# Reading a binding site on a YybH family protein

A tryptophan sits on a helix at one side of our site, with an alanine and a threonine beside it. Beyond it lie strands and loops that mix greasy side chains with charged ones. This is our target, a YybH family protein from Pseudomonadota.

Here is its sequence: MSDPTRNAILDTLRRRERAIHAGDAPGAVADMDADMVDYAIAPPLAVSGDAARDPHALQAWLDTWDGPVRAELDDAPSVRSDGDLAVVHGLLRIRGIKRGEGPVDVWTRSTTVLARRDGRWRIVHEHGSFPMRMDGSSLAATDLVP

And here is our starting minibinder, 90 residues long: GVVTPEDAERAFREMRALYLEVKALYEAKGLPPVGNLYPFFFSPSYAPPIWRRAYLAAGGDEERASRMLRRYFRQARRHLRRLVRRLRAR

Structure prediction before any mutation:
Amino acid sequence: MSDPTRNAILDTLRRRERAIHAGDAPGAVADMDADMVDYAIAPPLAVSGDAARDPHALQAWLDTWDGPVRAELDDAPSVRSDGDLAVVHGLLRIRGIKRGEGPVDVWTRSTTVLARRDGRWRIVHEHGSFPMRMDGSSLAATDLVP
Amino acid sequence: GVVTPEDAERAFREMRALYLEVKALYEAKGLPPVGNLYPFFFSPSYAPPIWRRAYLAAGGDEERASRMLRRYFRQARRHLRRLVRRLRAR
Repeated sequence: MSDPTRNAILDTLRRRERAIHAGDAPGAVADMDADMVDYAIAPPLAVSGDAARDPHALQAWLDTWDGPVRAELDDAPSVRSDGDLAVVHGLLRIRGIKRGEGPVDVWTRSTTVLARRDGRWRIVHEHGSFPMRMDGSSLAATDLVP
Repeated sequence: GVVTPEDAERAFREMRALYLEVKALYEAKGLPPVGNLYPFFFSPSYAPPIWRRAYLAAGGDEERASRMLRRYFRQARRHLRRLVRRLRAR
């Protein structure tokens, strides 16, 4: 895969990261495809289509933070593409001050599928998760670091 | 019945109380902590986005969204209560 193709794929994700940091909910969903399917770390099990790219839902999540939030893919994610289809996976860091609760700095796992539409890479699927603690609690392991 | 945003907030407060009890029991037993990021998953601040996502996932069907939310809250509280009982028994 060429460096320009890799850069174009990552530019889509970096635009979303910058929009989230800026508190720009419309910008944060702008590159999501009409057929977007989202497997988020939070319920419900899946959200798709217009619901998955609804800026009001993203705004509700942004409103849980006191000040800016950063949700940023690691510097060296895995990027693979074949024609107009791409997959990006890596560790995602989420940082900010959660309203009423205090500082958050966590690592989660992210897999994103993109498709090139009219010369632009759009997000068609995203899967995020925390590992489950295996101590019988089945709670999310939010304390793991690379 | 219909789950309002206020009902969702109440449910998150209940889950928060149970989670804090689990966290305290882990600490008292010298077990690895359940994490410093409690507010990320059981904060009442998550009630609005979770409620909205359920409503959107249900296509605006208030009854279906309410069934999804009631199931989630019931299962989460049941799980946390089971953890508390297990930790206290040891």

Every structure and binding outcome you will see comes from a model, and none is measured. Each design makes one or more swaps in the best binder so far, which we call the working design.

## Helix 2 and the target's D135 loop

We begin with P44F and L83E, which together make the predicted interaction much weaker. The binder's P44, in helix 2, only grazes the target's E101, and phenylalanine finds no lasting contact. In helix 3, E83 lies against the target's S137 and L139 as leucine did, but puts a charge beside a greasy side chain. Hydrogen bonds to the target's D135, E101 and G136 disappear, though one to G100 forms. Either swap could be responsible.

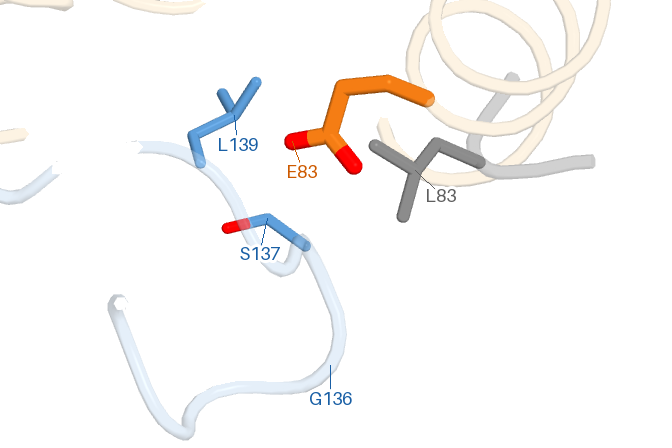
L83E near the target's G136, S137 and L139, with the old side chain gray, the new one orange and target residues blue. Dashes in these pictures mark polar contacts in a single prediction; the description keeps to bonds found in a majority of the models.

Next comes S45Q, and the model makes it a weaker binder than the working design. The helix 2 serine rests against the target's T64, while glutamine finds no steady partner. The binder's R53 also loses its hold on the target's P43 and P44, suggesting that the effect travels along the helix.

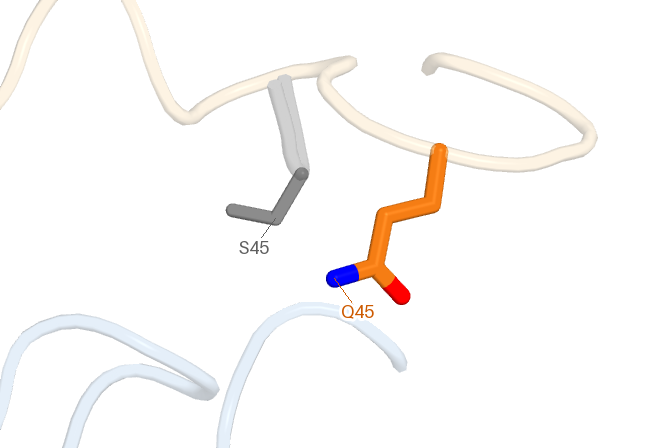
S45Q, with the old binder laid onto the new pose and no target residue close enough to draw.

We try Y26R, and predicted binding drops. This helix 1 tyrosine hydrogen-bonds to the target's D135, and arginine makes that a salt bridge. But the binder's L37 and R86 stop packing against the target's T142 and G136. The new charge pair may simply not repay those losses.

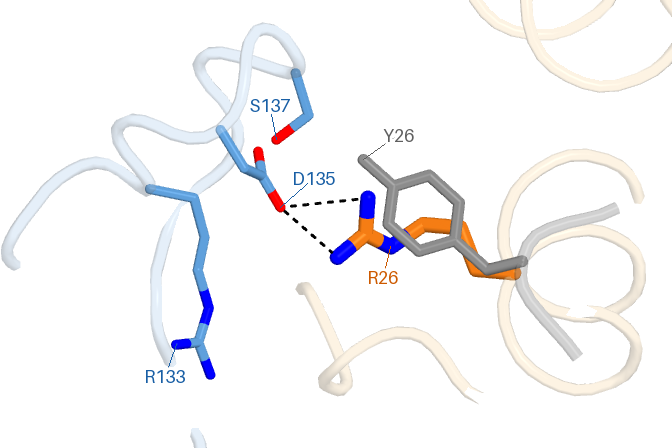
Y26R beside the target's R133, D135 and S137.

## The binder's long loop and its flanking helices

With P32R, L37F and R86Y, the binder is expected to hold far more loosely. In the loop, P32 makes a backbone hydrogen bond to the target's R133, whereas arginine merely brushes D143. Position 37 moves from the target's T142 to V104, and in helix 3, Y86 loses arginine's bond to the G136 backbone. The binder's P33 releases R133 too, so the loop's backbone attachment looks like a costly loss.

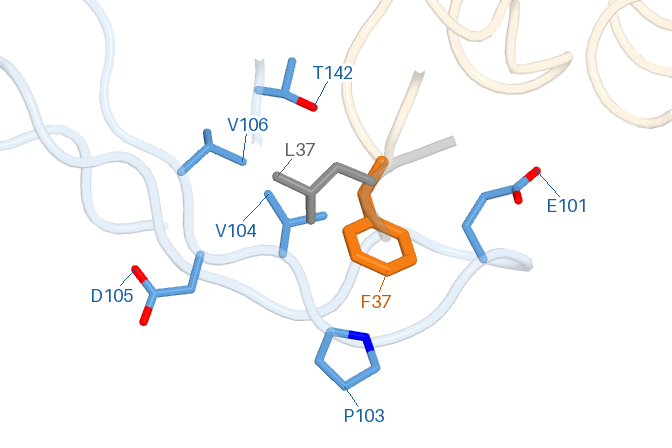
L37F among the target's E101, V104, V106 and T142.

The V22L, L37F and Y72Q variant looks like a worse binder in the model. Position 22 in helix 1 hardly reaches the target's L139 either way, and Q72 in helix 3 keeps tyrosine's contact with the target's P43. F37 now only skims T142, and the binder's Y26 and P33 lose their hydrogen bonds. The ring may fit this loop poorly, though it is never tested alone.

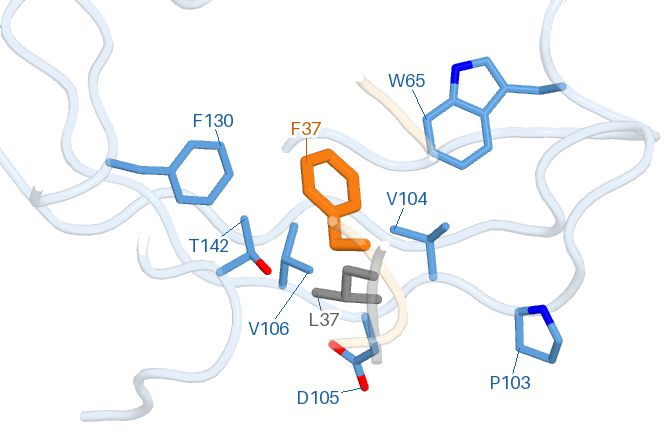
L37F near the target's V104, V106, F130 and T142.

Y26M, R53L and L56Y make the computed interaction much weaker. The model cannot place this binder confidently, so we can only discuss what is removed. Y26 bonds to the target's D135. In helix 2, L56 lies against the target's A51 and D54, while R53 pairs with D38, bonds to the P43 backbone and leans on P44. Leucine can do neither of arginine's polar jobs, a plausible part of the cost.

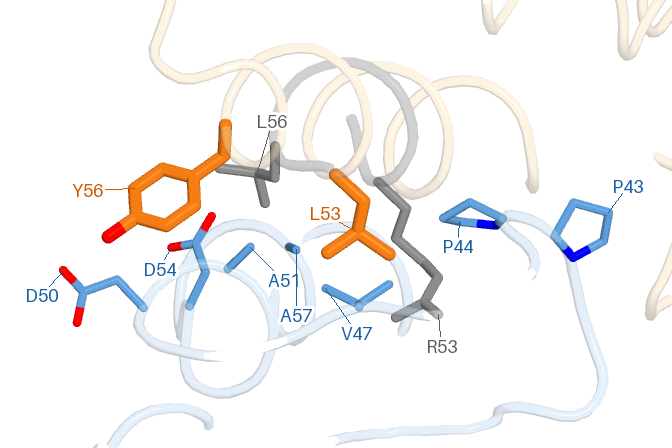
R53L and L56Y, with the target's P43, P44, V47, A51 and D54.

Now take Y26L, P49V and H79Q, predicted to be by far the weaker binder. L26 cannot keep the hydrogen bond to the target's D135, and Q79 in helix 3 loses histidine's bond to the S137 backbone. In helix 2, P49 nestles against the target's A60, W61 and T64, but valine misses T64. Each swap gives something up, so we cannot apportion the loss.

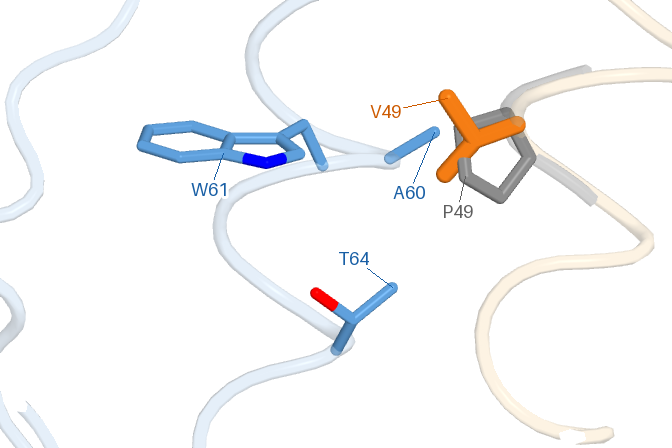
P49V against the target's A60, W61 and T64.

We try R16K with L83W, and binding holds about steady, per the model. Lysine keeps helix 1's salt bridge to the target's E101. Tryptophan leaves the target's L139 and spreads over D135, G136 and S137, while the binder's R86 loses G136. That looks like an even trade, and we keep the starting sequence.

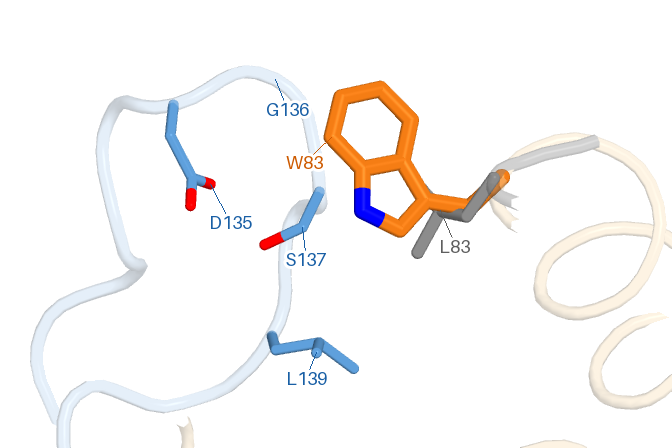
L83W beside the target's D135, G136, S137 and L139.

## Around the target's K98 and W61

With Y46E alone, the binder is predicted to grip more tightly. The helix 2 tyrosine hydrogen-bonds to the target's K98 and packs against it, while glutamate forms a salt bridge. A full negative charge probably suits that lysine better, although smaller contacts also shift along the helix. This becomes our working design.

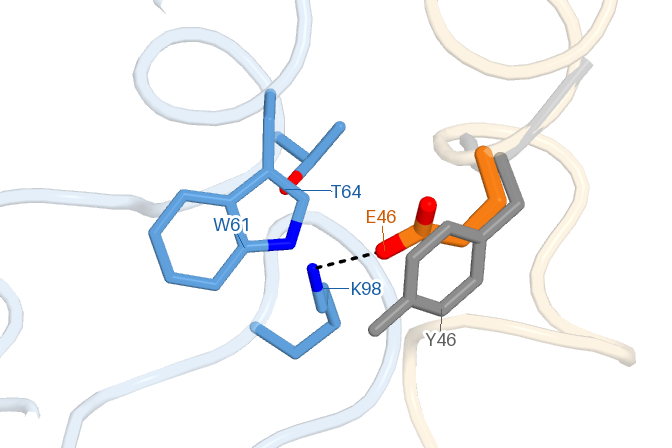
Y46E with the target's W61, T64 and K98.

Adding Y38F, P48A and R52L gives what looks like a better binder in the model. Without its hydroxyl, loop residue 38 extends its contact from the target's F130 to V106 and T142, a largely nonpolar patch. Position 48 in helix 2 has no steady contact before or after. L52 keeps the target's A57 but gives up H56 and a salt bridge to D54, while the binder's R53 gains backbone bonds to A42 and P43. We carry all three swaps forward without knowing which helps.

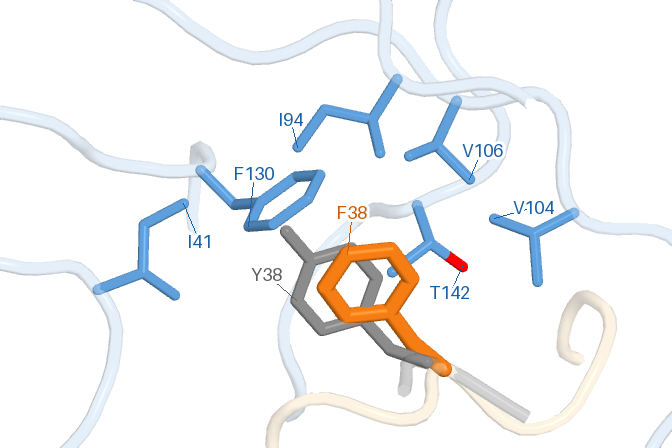
Y38F among the target's I41, I94, V104, V106, F130 and T142.

F38M and S45R make the predicted interaction stronger. Methionine leaves that patch for the target's E101. Arginine keeps serine's contact with T64 and also reaches the target's R99, packing against it and bonding to its backbone. The binder's N36 gains a backbone bond to T142, and its F40 reaches W65. The gain may be shared among these changes, and both swaps join the working design.

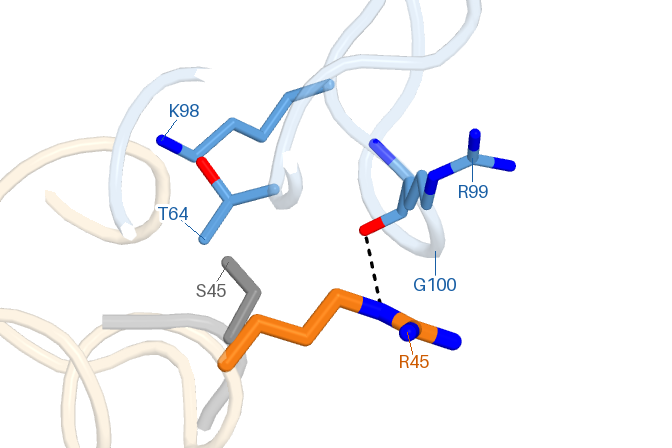
S45R beside the target's T64, K98, R99 and G100.

The P49W and H79Q variant is modelled as a much weaker binder. Tryptophan keeps the target's A60 and W61 and adds A42, but loses T64. Q79 again misses the S137 backbone, and the binder's R45 now brings its charge close to the target's like-charged R99. Bulk at 49 may shift the helix, but H79Q accompanies both replacements of this proline, so their effects stay entangled.

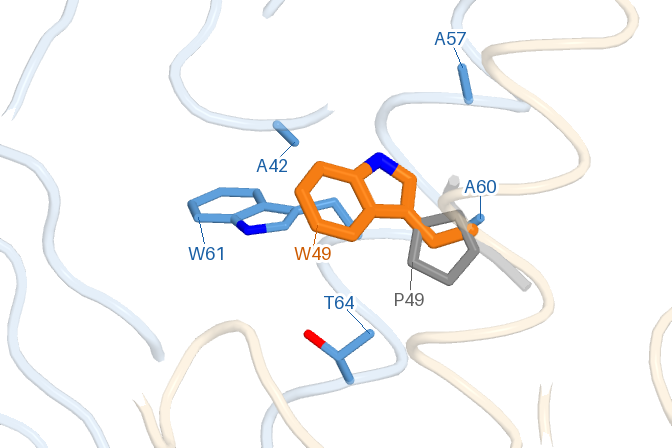
P49W against the target's A42, A57, A60, W61 and T64.

## Along the loop and into helix 2

We try P32M, P33I and L37H, and computed binding falls. Both backbone bonds to the target's R133 vanish. Histidine keeps leucine's contacts with the target's L139 and T142 but loses A140, and the binder's Y26 and P39 lose hydrogen bonds as well. Prolines restrict a backbone, so these two may be holding the loop in shape.

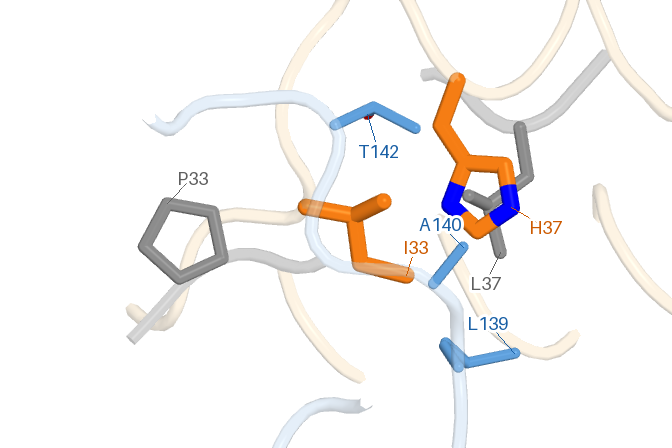
L37H and P33I near the target's L139, A140 and T142.

With S43K alone, the binder is expected to bind far more loosely. This loop serine rests against the target's E101. Lysine gains a salt bridge there, but also presses against the target's positive K98, and the binder's L37, M38 and P39 each lose packing. Crowding and charge repulsion could both be unsettling the loop.

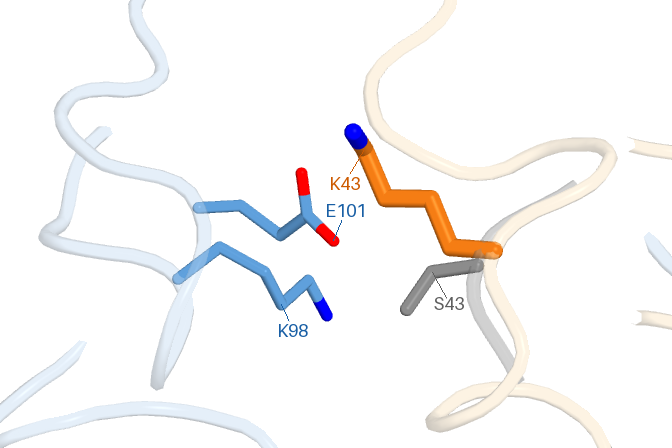
S43K with the target's K98 and E101.

The R16K, Y26R and R45N variant looks neither better nor worse in the model. Position 16 scarcely meets the target's E101 with either residue. R26 again pairs with D135, and the binder's P32 and P33 lose their bonds to R133. N45 stops packing on the target's R99 but keeps T64 and the R99 backbone bond, so that bond does not require arginine. The working design stays.

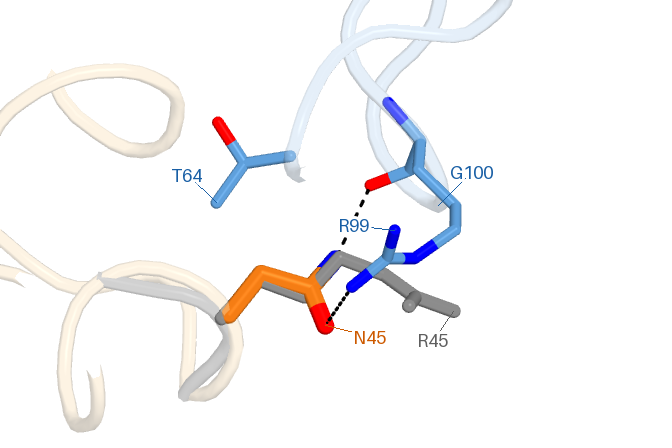
R45N beside the target's T64, R99 and G100.

E46F makes the predicted interaction weaker. Phenylalanine gives up the salt bridge to the target's K98 and settles against A42 and W61, while the binder's N36 and L37 lose contacts. Glutamate outperforms both aromatic residues here, which supports the case for charge pairing.

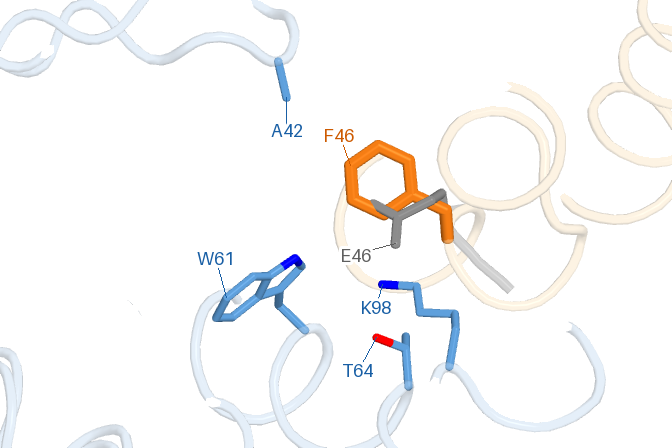
E46F among the target's A42, W61, T64 and K98.

## The whole interface

The best design overall carries Y38M, S45R, Y46E, P48A and R52L. It is predicted to bind far better than the start, with a confidently modelled interface.

Here is its sequence: GVVTPEDAERAFREMRALYLEVKALYEAKGLPPVGNLMPFFFSPREAAPIWLRAYLAAGGDEERASRMLRRYFRQARRHLRRLVRRLRAR

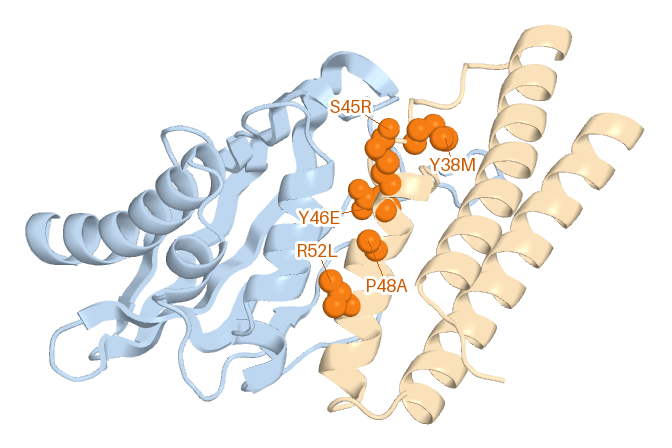
The final complex, with the target pale blue, the binder pale orange and side chains that differ from the start as orange spheres.

So what does this target want? The predictions most clearly favor glutamate at binder position 46, facing the target's K98, and a small residue at 43 beside it. At 45, they favor side chains that touch the target's T64 and bond to the R99 backbone, as arginine and asparagine do.

The modelled interface also rests on nonpolar binder residues: L37 against the target's L139 and A140, F40 and F41 around F130, and P49 against W61. Its polar attachments run from binder Y26 to target D135, P32 and P33 to R133, R53 to D38, and H79 to S137. Most of these are changed only in combination, and F40 and F41 never, so their individual worth is uncertain.

The predictions argue against lysine at 43, glutamine at 45 and aromatics at 46, and more tentatively against rings at 37 or replacing the prolines at 32, 33 and 49. They favor a new salt bridge only when the surrounding interface can accommodate it.